User: The target is a PEP-utilising enzyme mobile domain-containing protein from a Dehalococcoidia bacterium.

Target sequence: MGQVAEPTEPKLEGDVASDKVLQGIGASRGVATGRARVILDLSEAANFHQGEILVCMMTVPPWTILFPKAEAVVTDTGSVLSNASIASREYGIPCVAATRNGTSLIKDDMLITVDGIEGTVTIED

Starting nanobody, numbered sequentially: QVQLVESGGGLVQPGGSLRLSCAASGFTISSYNMGWFRQDPGKEREFVAALIGSTDITAYADSVKGRFTISRDNAKNTLYLQMNNPKPEDTAVYYCARGTGYGRVQVEEKYEYWGQGTQVTVSS

Model: All structures and binding changes here are computed predictions, not laboratory measurements.

User: What does Asp56Gly/Gly99Ala do to the nanobody?

Model: This mutant is expected to be a much stronger binder and becomes the current lead. CDR2's Asp56 gives up a hydrogen bond to the target's Lys11 backbone, and CDR3 position 99 makes no steady contact either way. However, the binder's Asn33, Ile52 and Gly103 all gain contacts with target Thr33, perhaps because the loops settle differently.

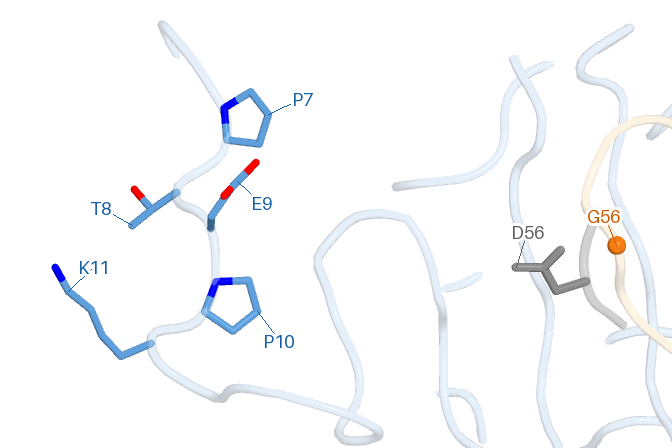
Asp56Gly near target Pro10 and Lys11, with the old side chain gray, the new orange and target residues blue. Each close-up shows one of several predicted models, with close polar atoms joined by dashes; some don't hold up in repeat predictions, and the text doesn't count them.

User: What about Ile57Val/Gln106Glu on that lead?

Model: A weaker binder is expected. In CDR2, Val57 keeps isoleucine's packing on target Thr113 and adds Thr122. In CDR3, Glu106 retains glutamine's contact with target Gly30 and hydrogen bond to the Val31 backbone, adding packing on Val31. These contacts don't explain the decline.

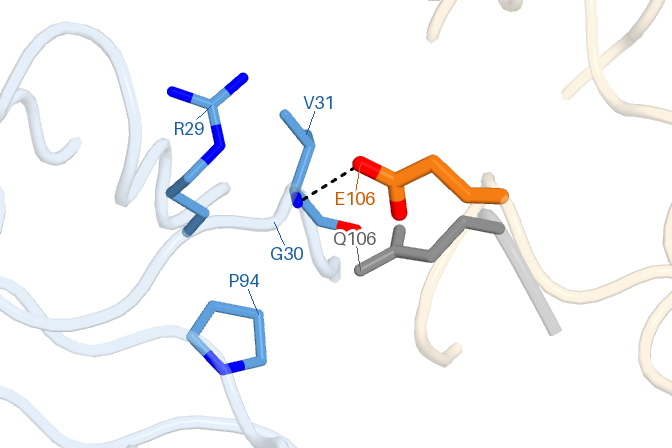
Gln106Glu beside target Arg29, Gly30 and Val31.

User: And Arg104Leu/Lys110Tyr, both in CDR3?

Model: Expect a far weaker binder, with no reliable placement on the target. Both original residues form salt bridges with target Glu71, and Arg104 also hydrogen-bonds to the Gly92 backbone. Neutral replacements cannot supply that charge pairing, a likely cause.

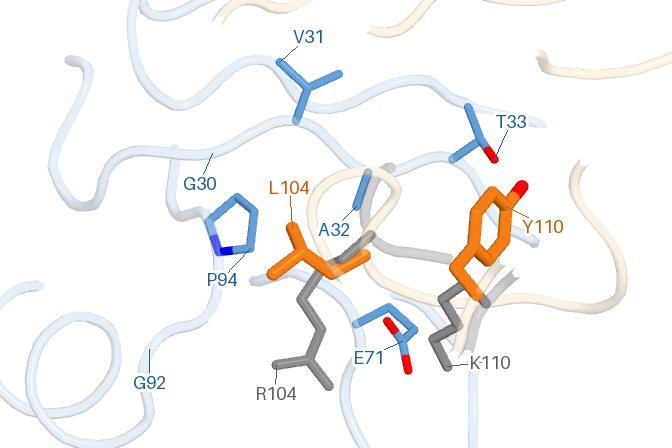
Arg104Leu/Lys110Tyr overlaid on the lead's pose near target Glu71, Gly92 and Pro94.

User: How does Ala59Trp/Tyr102Thr fare?

Model: It is expected to bind much more weakly, and its position is uncertain. CDR2's Ala59 rests on target Val31, where tryptophan may not fit. CDR3's Tyr102 lies against target Gly34 and Leu111 and hydrogen-bonds to Arg35, a span threonine probably cannot cover.

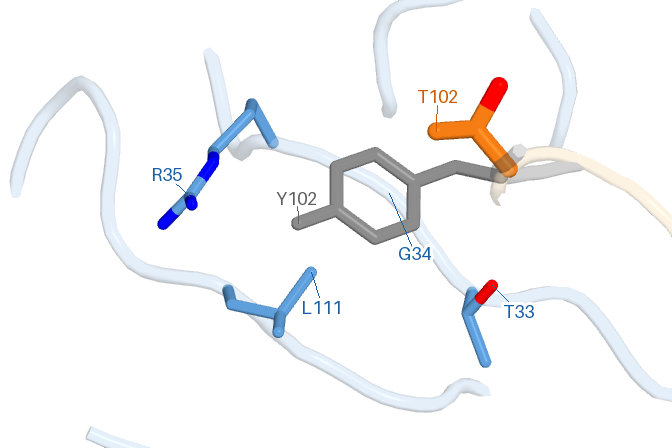
Tyr102Thr overlaid on the lead's pose near target Gly34, Arg35 and Leu111.

User: What happens with Ala59Phe/Gly103Phe?

Model: Predicted binding is far weaker, without a dependable pose. CDR3's Gly103 hydrogen-bonds backbone to backbone with target Thr33, a close approach that may leave no room for a ring. Phe59 could likewise crowd target Val31.

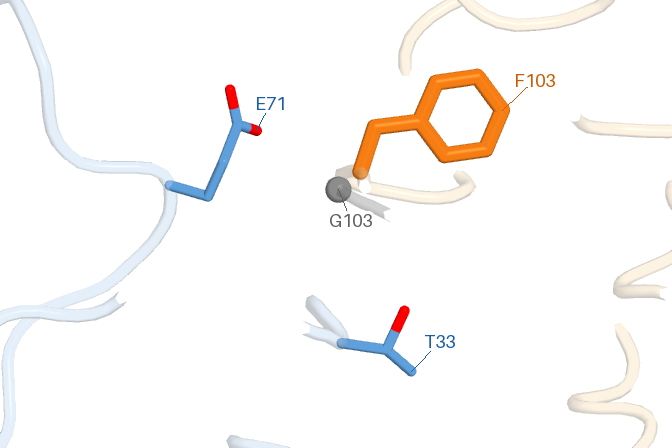
Gly103Phe overlaid on the lead's pose near target Thr33 and Glu71.

User: And Tyr102Arg/Gln106Glu?

Model: That should make a much weaker binder, by prediction. Arg102 still covers target Gly34 and Leu111, but tyrosine's hydrogen bond to target Arg35 gives way to two positive charges close together, which plausibly repel. Glu106 preserves glutamine's contacts.

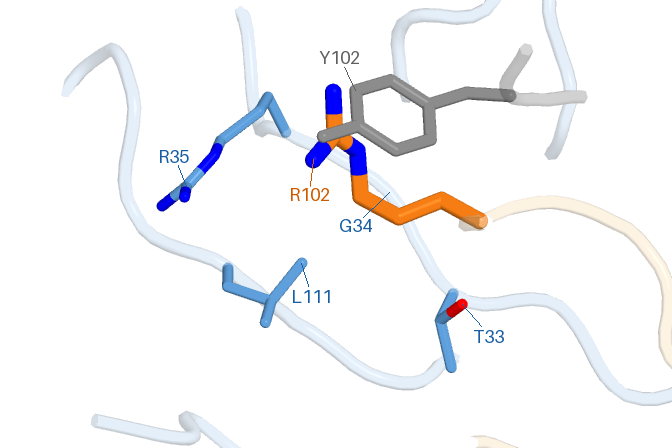
Tyr102Arg beside target Thr33, Gly34, Arg35 and Leu111.

User: What about Ile52Val/Gln106Glu?

Model: A stronger binder is expected, making this the current lead, with both mutations carried forward. CDR2's Val52 sits against target Thr33 as isoleucine does, and Glu106 holds the same Gly30 and Val31 contacts, so the gain has no evident structural explanation. Glu106 also appears in two mutants predicted to be weaker, suggesting that the accompanying mutation matters.

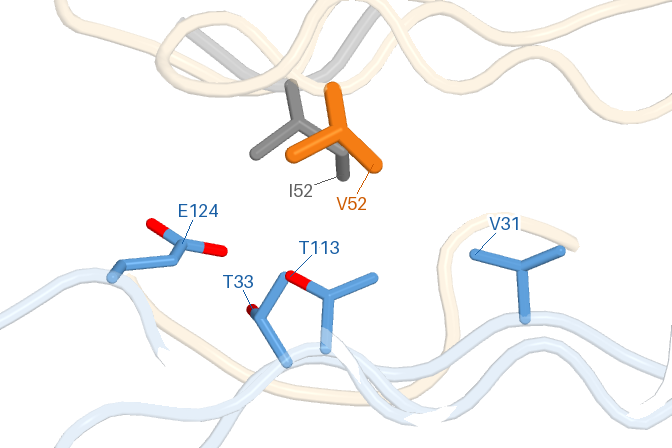
Ile52Val near target Val31, Thr33 and Thr113.

User: How does Ser54Phe/Gly103Lys compare with the current lead?

Model: It is expected to be a far weaker binder, and no convincing complex emerges. Phenylalanine cannot reproduce the hydrogen bond from CDR2's Ser54 to target Glu124, while lysine may obstruct Gly103's backbone pairing with target Thr33.

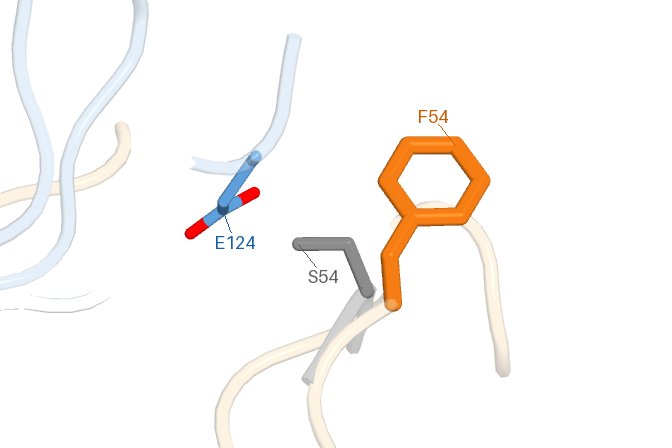
Ser54Phe overlaid on the lead's pose near target Glu124.

User: And Ile57Thr/Gly103Leu?

Model: Much weaker binding is predicted, with the docking unresolved. Threonine offers less nonpolar surface where Ile57 meets target Val31 and Thr113. Leucine is another bulky replacement for Gly103, consistent with tight space beside target Thr33, though glycine is never replaced alone.

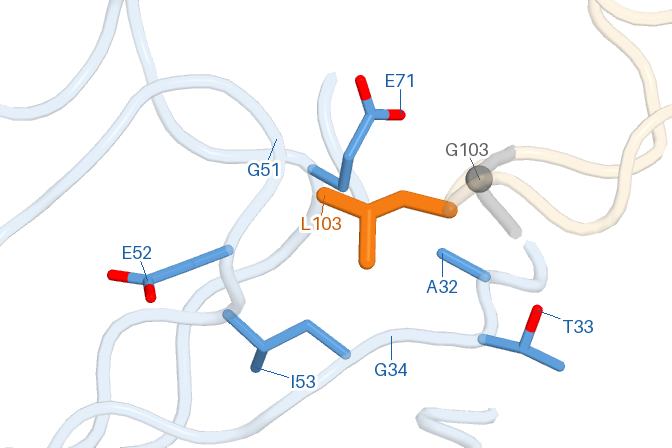
Gly103Leu overlaid on the lead's pose near target Thr33, Gly34 and Glu71.

User: What does Val52Ser/Thr55Phe do in CDR2?

Model: The expected result is a much weaker binder with no trustworthy pose. Serine may pack less well than Val52 on target Thr33, and phenylalanine puts a large nonpolar ring where Thr55 touches the target's charged Glu124.

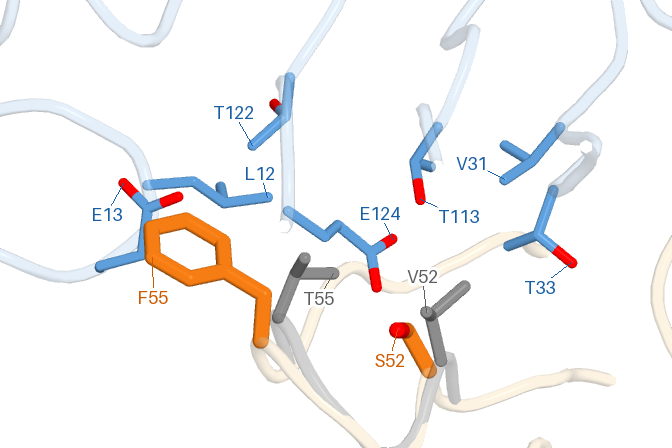
Val52Ser/Thr55Phe overlaid on the lead's pose near target Thr33, Thr122 and Glu124.

User: What about Asn33Thr/Ile57Leu?

Model: This mutant is predicted to bind far more weakly and cannot be placed reliably. CDR1's Asn33 hydrogen-bonds to target Thr33, which a shorter side chain may fail to reach. Leucine branches differently from Ile57, possibly spoiling the fit on target Val31 and Thr113.

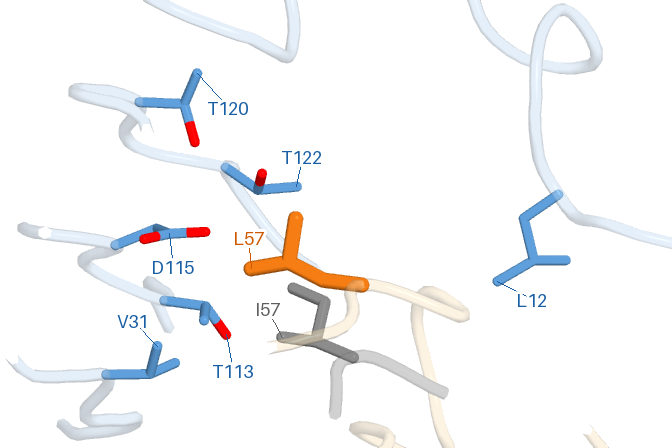
Ile57Leu near target Val31, Thr113 and Thr122.

User: And Ser54Gln/Ile57Leu?

Model: Again, a much weaker binder is expected. Gln54 only grazes target Glu124 and Asp125, losing serine's hydrogen bond, and Leu57 keeps target Thr113 but leaves Val31. The binder's Arg104 also loses contact with target Ile93. New contacts, including a hydrogen bond from binder Thr55 to Glu124, apparently don't compensate.

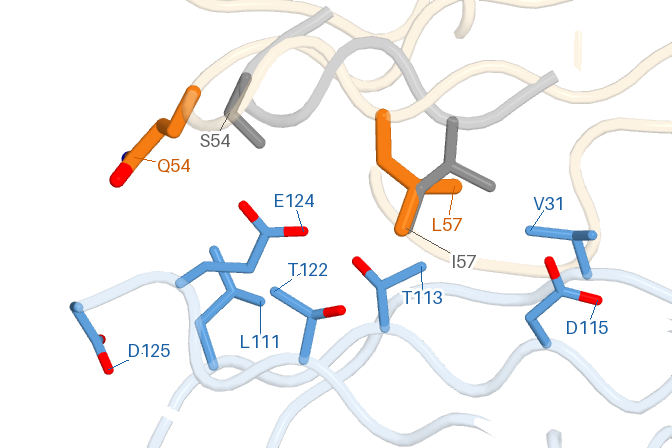
Ser54Gln/Ile57Leu near target Val31, Thr113, Glu124 and Asp125.

User: How about Val52Ser/Arg104Tyr?

Model: Modelled binding is far weaker, and the pose is uncertain. Tyrosine might mimic Arg104's packing on target Ile93 and Pro94, but not its salt bridge with Glu71. Ser52 may also loosen the contact with target Thr33, so either mutation could be responsible.

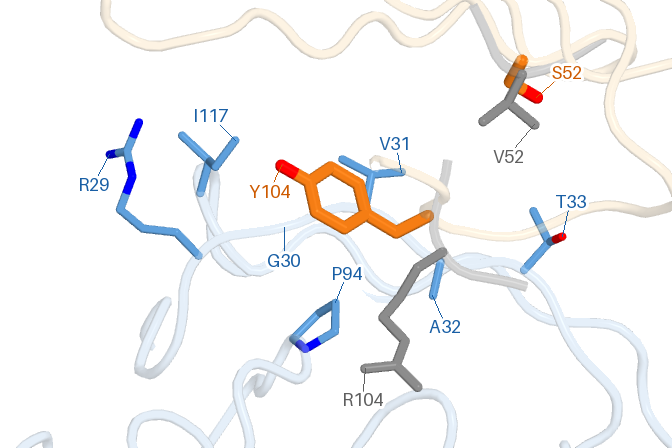
Val52Ser/Arg104Tyr overlaid on the lead's pose near target Val31, Thr33 and Pro94.

User: What happens with Gly56Leu/Glu106Trp?

Model: Expect a much weaker binder that finds no settled position. Gly56 has no steady target contact, but may allow a loop shape that leucine resists. Tryptophan may be too large where Glu106 meets target Gly30 and the Val31 backbone.

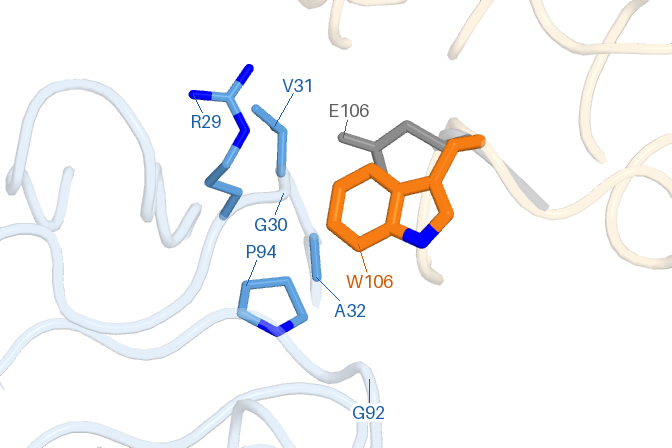
Glu106Trp overlaid on the lead's pose near target Arg29, Gly30 and Val31.

User: And Asn33Tyr/Tyr102Trp?

Model: The pair is expected to give a far weaker binder. Tyr33 makes no steady contact, losing asparagine's hydrogen bond to target Thr33. Trp102 touches target Thr33 and Leu111 but gives up Gly34 and Arg35. The binder's Val52 and Gly103 each lose a contact with target Thr33 too, suggesting the larger residues disturb this patch.

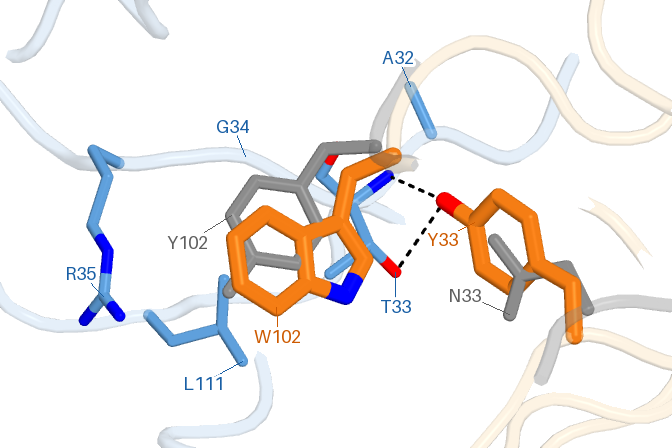
Asn33Tyr/Tyr102Trp near target Thr33, Gly34, Arg35 and Leu111.

User: Which design is best overall?

Model: The current lead, Ile52Val/Asp56Gly/Gly99Ala/Gln106Glu, is expected to be a much stronger binder than the starting nanobody, and its interface is confidently modelled.

Final sequence: QVQLVESGGGLVQPGGSLRLSCAASGFTISSYNMGWFRQDPGKEREFVAALVGSTGITAYADSVKGRFTISRDNAKNTLYLQMNNPKPEDTAVYYCARATGYGRVEVEEKYEYWGQGTQVTVSS

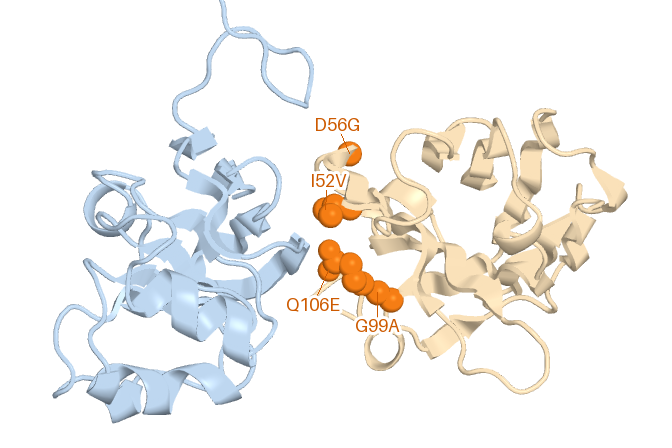
The final complex, with the target pale blue, the binder pale orange and side chains differing from the start as orange spheres.

User: What does this target want from a binder?

Model: The predictions favor a close fit along the target's Val31–Arg35 strand, with the binder's Gly103 and Val105 pairing backbone to backbone with Thr33 and Val31. Around that strand they favor a hydrogen-bonding Asn33, compact nonpolar Val52, Ile57 and Ala59, and Tyr102 reaching target Leu111 and Arg35. At the edges, the binder's positive Arg104 and Lys110 meet target Glu71, its negative Asp62 meets Arg29, and its small polar Ser54 and Thr55 meet Glu124. The favored design also has Gly56, Ala99 and Glu106.

The predictions argue against bulk at binder positions 59 and 103, a positive charge facing target Arg35, and losing the charges facing Glu71. Because every mutant carries two mutations, these preferences for individual positions remain inferences.